# Nanobody variants against an HxlR family transcriptional regulator

Target, an HxlR family transcriptional regulator from Campylobacterales: MIKFNNKEYSSSSEIFFDIFNDRLKLMIIWYLKNSTLRFKELFEYLQPITKKTLTIKLKELEQLNLIHRKAFADVPPKVEYSLTEYGNNLKPVIDEILIWSQTYAKTFGETISEDLK

Starting nanobody (numbered sequentially along the chain): QVQLVESGGGLVQAGGSLRLSCAASRSVSDIIIMGWYRQAPGKQRELVADIIDDGSTFYADSVKGRFTIARDNAKNTAYLQMNSLKPEDTAVYYCNAEGLSNEIGDLWGQGTQVTVSS

Backbone model:
């Protein structure tokens, strides 16, 4: 029995699925795995999404210590999002998801582009 | 109750400038988006510009390079600087704010007329 975020879990793996209960938070991690991005870039990548929904997901990920929000005192002001050390620990997990998915899609799907990643 | 108080509209000649203001009636930390929509007679209301609480800005293609949106979070106020105004910018401009909670939801100002004469 594990207690996390005011909930009790019978298995630690349940924490993962509770955090990533839809694909949006994992997709944000996905786009940040090799890049520091701004809100507008994430907004464009994640279409169709609302600005409100993206803001909520970013705030949730920040509260979970999986992403870092960095504000620069530039003119105009600049805000960037990147993975924390704990967010970076998801890179090997994401890579294995990609590898499995590519093999599975090649076997049971239909490839439309040679740049499938 | 949170209300949006708008100011700054009016009549201006083409090529001129106006600055719109929109202030929340009280300090509210959960307003995440502020911006302006506009509605010309017989047209649908369209987004002009908005700004997220992180400073990110979005503009309609028709106003890029001419309009600038800014936000003062300490005053819960947004500003729309409108330069190089054209007759086609003539519309009622409505301030909008969205919050994190459903209770704040989707707030609208009363609208302010902007008229650009040729």

All structures and outcomes here are computed rather than measured, so real binding may differ.

## Variant 1: I52T

What happens when Ile52 in the binder's CDR2 becomes threonine?

Prediction: Predicted affinity decreases. Ile52 packs against target Phe39 and Lys51, while the variant has no reliable modelled pose. Threonine is smaller and more polar, so it probably covers the ring and the lysine's hydrocarbon stem less well. The starting sequence remains the working design.

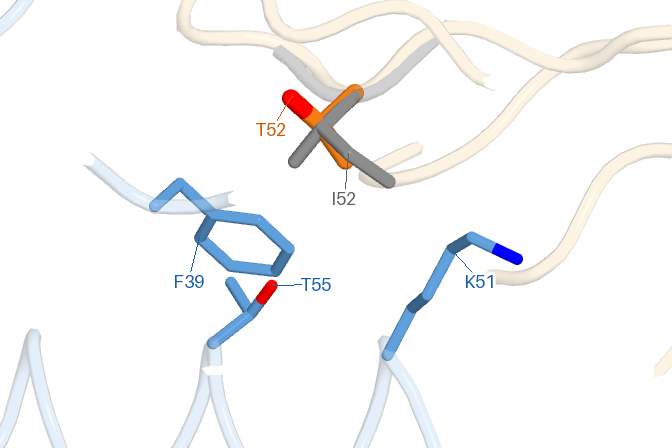
I52T near target Phe39, Lys51 and Thr55, with the old side chain gray, the new one orange and target residues blue. In every panel, a dashed line is a polar contact in that particular model; the description keeps to bonds found in a majority of the models.

## Variant 2: S56I

How does isoleucine compare with serine at CDR2 position 56?

Prediction: Predicted affinity is about the same. Serine contacts only target Phe39, whereas isoleucine also reaches Lys40 and Val79. Binder Asp54 trades a hydrogen bond to target Tyr81 for a salt bridge with Arg69, and binder Ile52 loses target Lys51. Gains and losses may cancel, and the mutation is not kept.

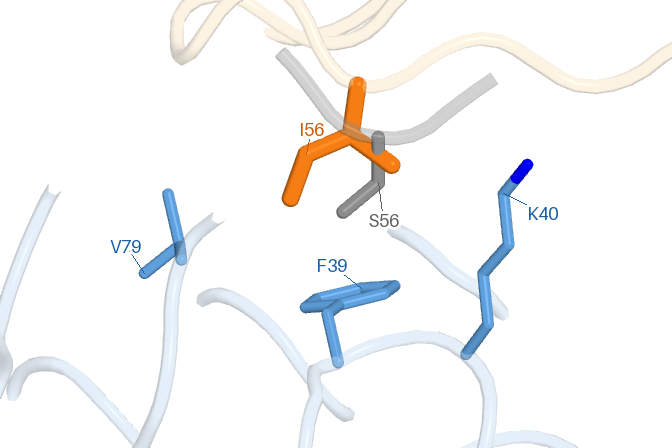
S56I beside target Phe39, Lys40 and Val79.

## Variant 3: T57A

What follows from shortening CDR2 Thr57 to alanine?

Prediction: Predicted affinity increases. Threonine only grazes target Lys40, but alanine makes a backbone hydrogen bond to it. The smaller side chain may let the main chain settle into a better position. T57A enters the working design.

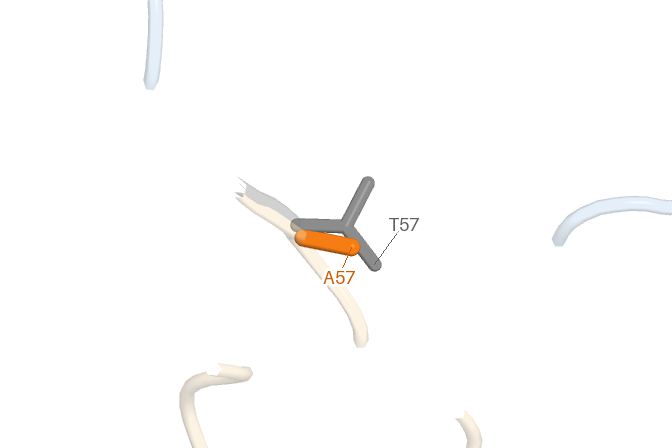
T57A, with no target residue close enough to be drawn.

## Variant 4: G55E, I104V and G105L

What is the joint effect of G55E in CDR2 with I104V and G105L in CDR3?

Prediction: There is a large decrease in predicted affinity. None of the original residues touches the target consistently, and the variant cannot be placed with confidence. This result alone cannot separate the three mutations, and none is kept.

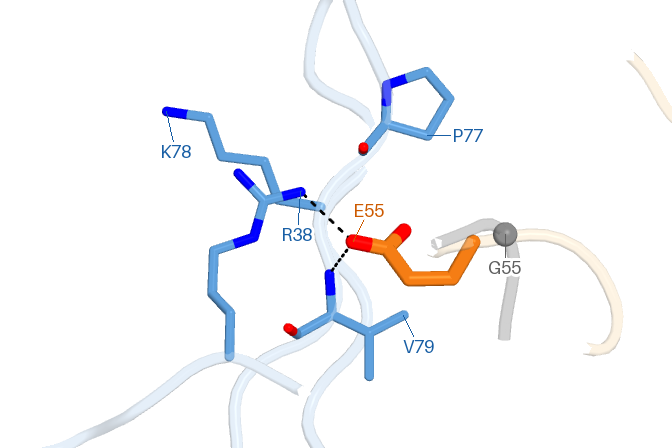
G55E near target Arg38, Pro77, Lys78 and Val79.

## Variant 5: G55E

What does G55E do by itself?

Prediction: Predicted affinity decreases sharply, again without a dependable pose. G55E is therefore enough to account for the previous result. Binder Gly55 makes no steady contact, so its value may lie in the CDR2 turn, where glycine can adopt backbone angles that strain other residues. Glycine stays.

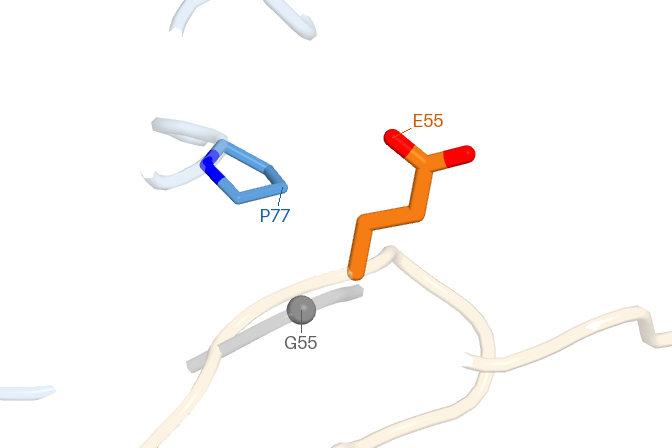
G55E near target Pro77.

## Variant 6: I52T

How does I52T fare now that the binder carries Ala57?

Prediction: Once more, predicted affinity decreases. This time a pose is available, in which threonine retains target Phe39 but loses Lys51. That supports the idea that isoleucine's nonpolar bulk helps span the two. The working design keeps Ile52.

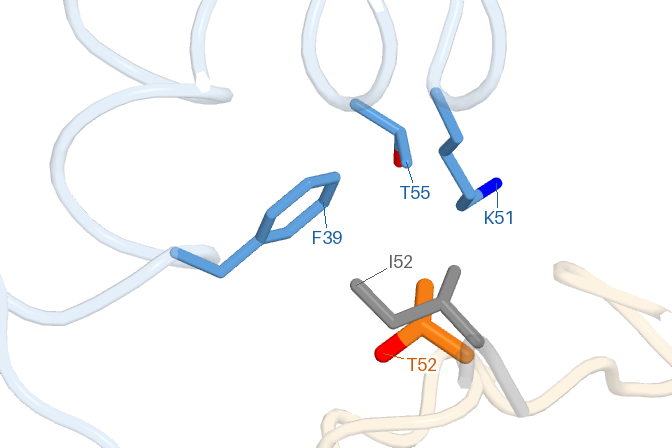
I52T with target Phe39, Lys51 and Thr55.

## Variant 7: E98Y

What if tyrosine replaces Glu98 in CDR3?

Prediction: A large decrease in predicted affinity follows. Glu98 only brushes target Lys52, and the variant yields no trustworthy pose, so contacts do not explain the loss. Removing a negative charge near a lysine could matter, as could a bulky ring disturbing the loop. Glu98 stays.

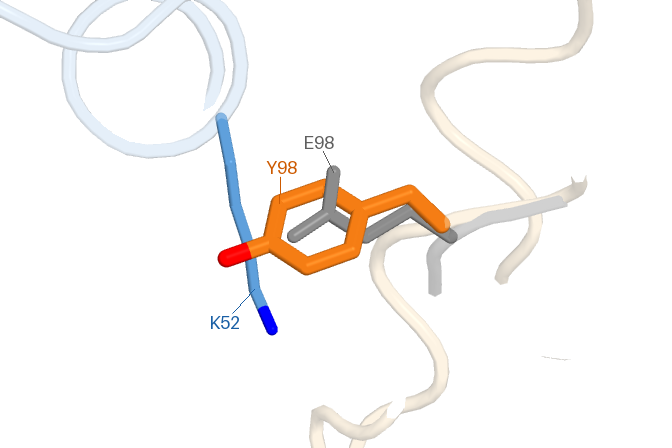
E98Y near target Lys52, with the variant laid onto the earlier design's pose.

## Variant 8: F58Y

What does adding a hydroxyl to CDR2 Phe58 do?

Prediction: Predicted affinity decreases steeply. Phe58 nestles among target Phe39, Lys40, Phe43 and Lys51, whereas the tyrosine variant has no convincing pose. This helical patch may offer a hydroxyl neither room nor a hydrogen-bond partner. Phenylalanine is retained.

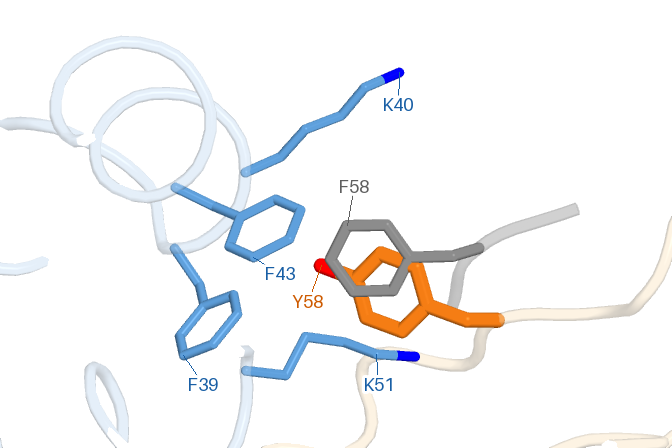
F58Y among target Phe39, Lys40, Phe43 and Lys51.

## Variant 9: I33V, S56I and G105L

How do I33V in CDR1, S56I in CDR2 and G105L in CDR3 act together?

Prediction: Together they increase predicted affinity. Binder Val33 packs against target Lys51 and Lys52, as isoleucine did. Binder Ile56 adds target Lys40 and Val79 to serine's contact with Phe39, and binder Leu105 lightly touches target Lys52, where glycine had no steady contact. Binder Asp54 again exchanges target Tyr81 for Arg69. No single mutation can be credited from this variant, and all three join the working design.

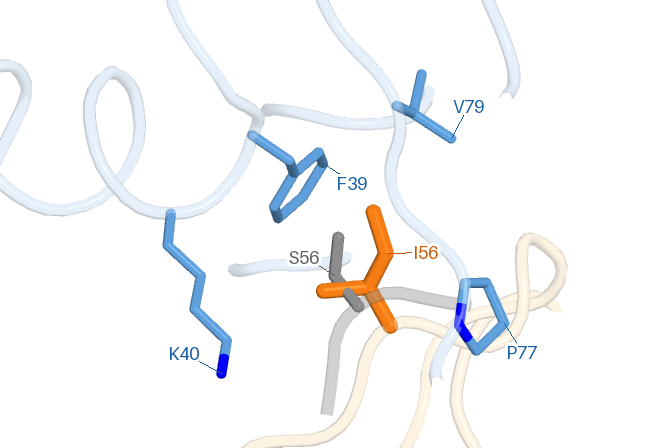
S56I beside target Phe39, Lys40, Pro77 and Val79.

## Variant 10: L100D

What is the effect of aspartate in place of CDR3 Leu100?

Prediction: Predicted affinity increases. Both side chains pack against target Ile56, and binder Ile32 now reaches that residue too. No new salt bridge appears, though a negative charge may suit this lysine-rich helix, and the shorter side chain may let Ile32 approach. L100D is carried forward.

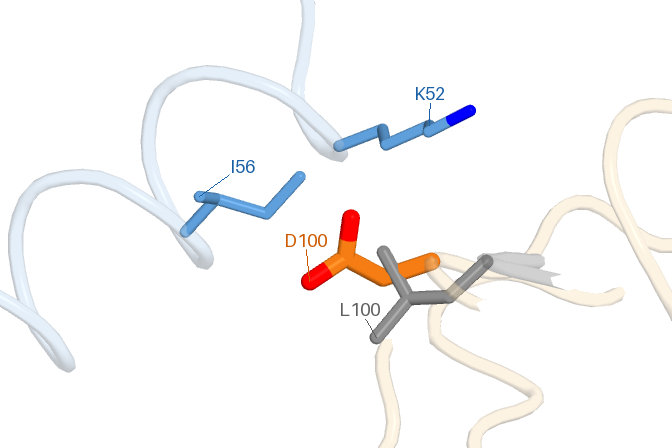
L100D near target Lys52 and Ile56.

## Variant 11: L105R

How does arginine compare with leucine at CDR3 position 105?

Prediction: Predicted affinity is essentially unchanged. Either residue only skims target Lys52. Such different side chains probably perform alike because the position lies at the rim of the interface. The working design keeps Leu105.

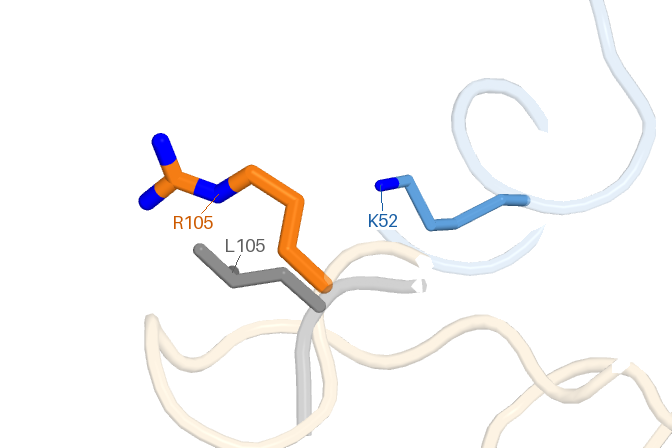
L105R near target Lys52.

## Variant 12: G55D

What happens with aspartate at CDR2 position 55?

Prediction: The decrease in predicted affinity is large. Glycine just grazes target Pro77, while aspartate forms a salt bridge with Arg69. However, binder Asp54 loses both Arg69 and Val79, and binder Ile56 loses target Lys40. Binder Ile52 does gain target Thr55. The new bridge thus merely replaces an old one, and as with G55E, a side chain here may distort the turn. Gly55 stays.

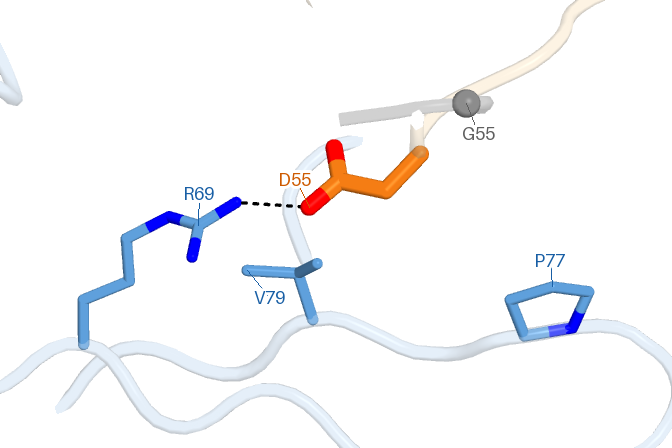
G55D beside target Arg69, Pro77 and Val79.

## Variant 13: I52L, I56L and G99S

What comes of combining I52L and I56L in CDR2 with G99S in CDR3?

Prediction: Predicted affinity decreases greatly. Binder Leu52 preserves the contacts with target Phe39 and Lys51, and binder Ser99 preserves the backbone hydrogen bond to target Lys52. Binder Leu56 holds target Phe39 but lets go of Lys40 and Val79.

Elsewhere, binder Asp54 gains packing against target Arg69 but loses Val79, binder Ile32 loses target Ile56, and binder Ala57 loses its hydrogen bond to target Lys40. Leucine's different branching may fit poorly at position 56, but the mutations are not separated. None is adopted.

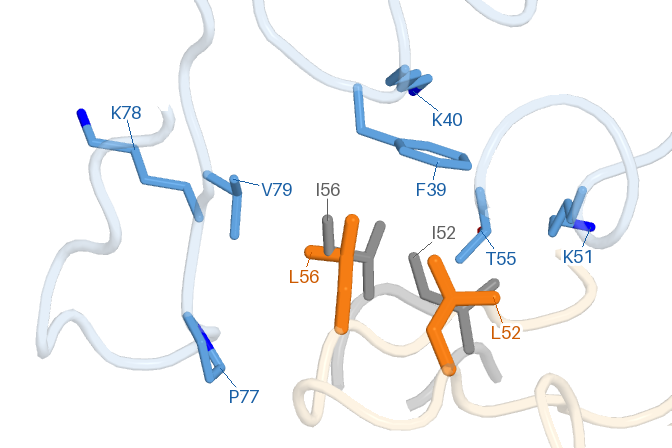
I56L and I52L near target Phe39, Lys40, Lys51 and Val79.

## Variant 14: I56S

What if the binder's Ile56 returns to serine?

Prediction: The reversal strongly decreases predicted affinity. Isoleucine spans target Phe39, Lys40 and Val79, while serine makes only a glancing contact with Phe39. Binder Asp54 also loses its salt bridge to target Arg69, and binder Phe58 loses target Phe43. Isoleucine appears to brace CDR2 here, but since S56I is neutral in the starting sequence, its value seems to depend on the other mutations. Ile56 stays.

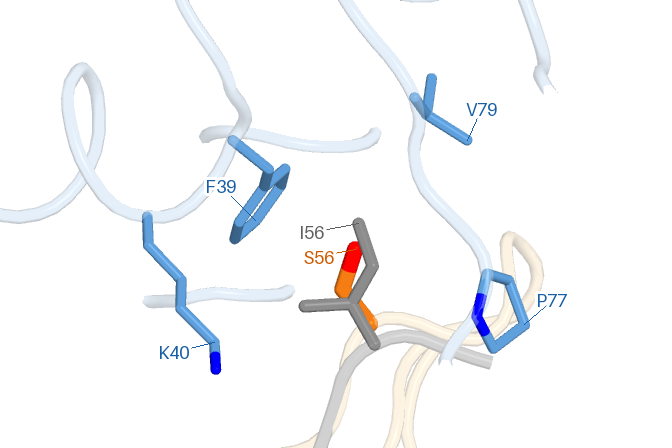
I56S beside target Phe39, Lys40, Pro77 and Val79.

## Variant 15: V33I

What does restoring isoleucine at CDR1 position 33 do?

Prediction: Predicted affinity shows a large decrease. Both residues lie against target Lys51 and Lys52, so the contacts leave this unexplained. The extra carbon may crowd a tight fit in this version of the binder. Val33 is retained.

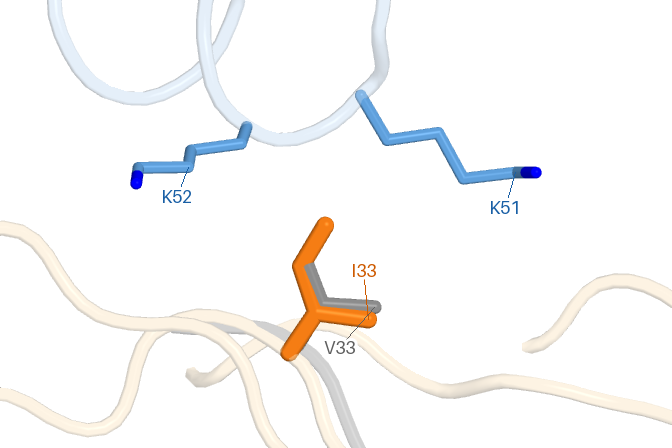
V33I against target Lys51 and Lys52.

## Variant 16: F58L

How does leucine fare in place of CDR2 Phe58?

Prediction: Predicted affinity decreases sharply. Phenylalanine contacts target Phe39, Lys40, Phe43 and Lys51, but the leucine variant cannot be reliably positioned. Taken with F58Y, this suggests the site favors a ring that is both flat and nonpolar. Phe58 stays.

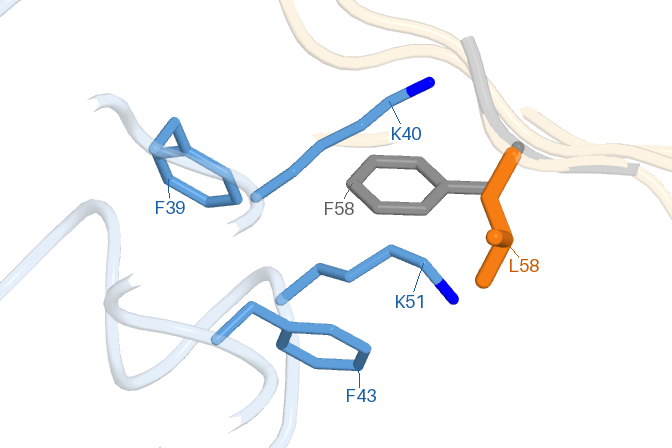
F58L among target Phe39, Lys40, Phe43 and Lys51, with the variant laid onto the earlier design's pose.

## The resulting design

The best design carries I33V, S56I, T57A, L100D and G105L. Its predicted affinity is far higher than that of the starting nanobody, and its modelled interface is moderately confident.

Final sequence: QVQLVESGGGLVQAGGSLRLSCAASRSVSDIIVMGWYRQAPGKQRELVADIIDDGIAFYADSVKGRFTIARDNAKNTAYLQMNSLKPEDTAVYYCNAEGDSNEILDLWGQGTQVTVSS

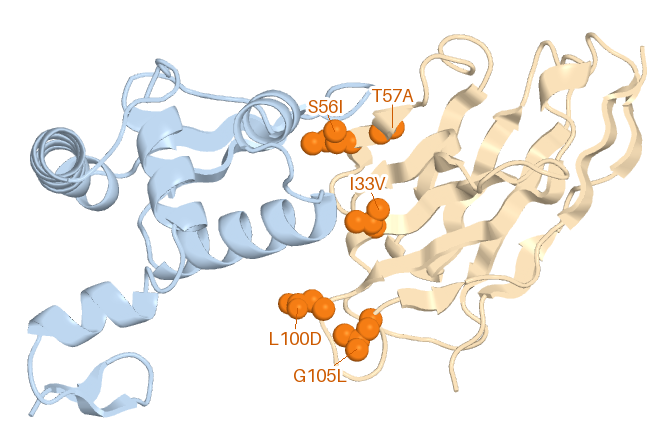
The whole final complex, with the target pale blue, the binder pale orange and side chains that differ from the start as orange spheres.

## What this target wants from a binder

The predictions favor closely fitted nonpolar side chains around target Phe39, Phe43, Val79 and the stems of Lys40, Lys51 and Lys52. On the binder, these are Phe58, Ile52 and Ile56 in CDR2 and the compact Val33 in CDR1. Binder Ile32 extends the packing to target Thr55 and Ile56.

Acidic residues appear to suit the surrounding positive charges. Binder Asp50, Asp53 and Asp54 pair with target Lys51, Lys59 and Arg69 respectively, although no variant tests them. Aspartate is also favored over leucine at binder position 100. Small binder residues, Ala57 and Gly99, make backbone hydrogen bonds to target Lys40 and Lys52, while binder position 105 accepts either leucine or arginine.

The predictions argue against an acidic side chain in place of binder Gly55, threonine at 52, tyrosine or leucine at 58, and tyrosine at 98. Once the other mutations are in place, they also disfavor returning to serine at 56 or isoleucine at 33.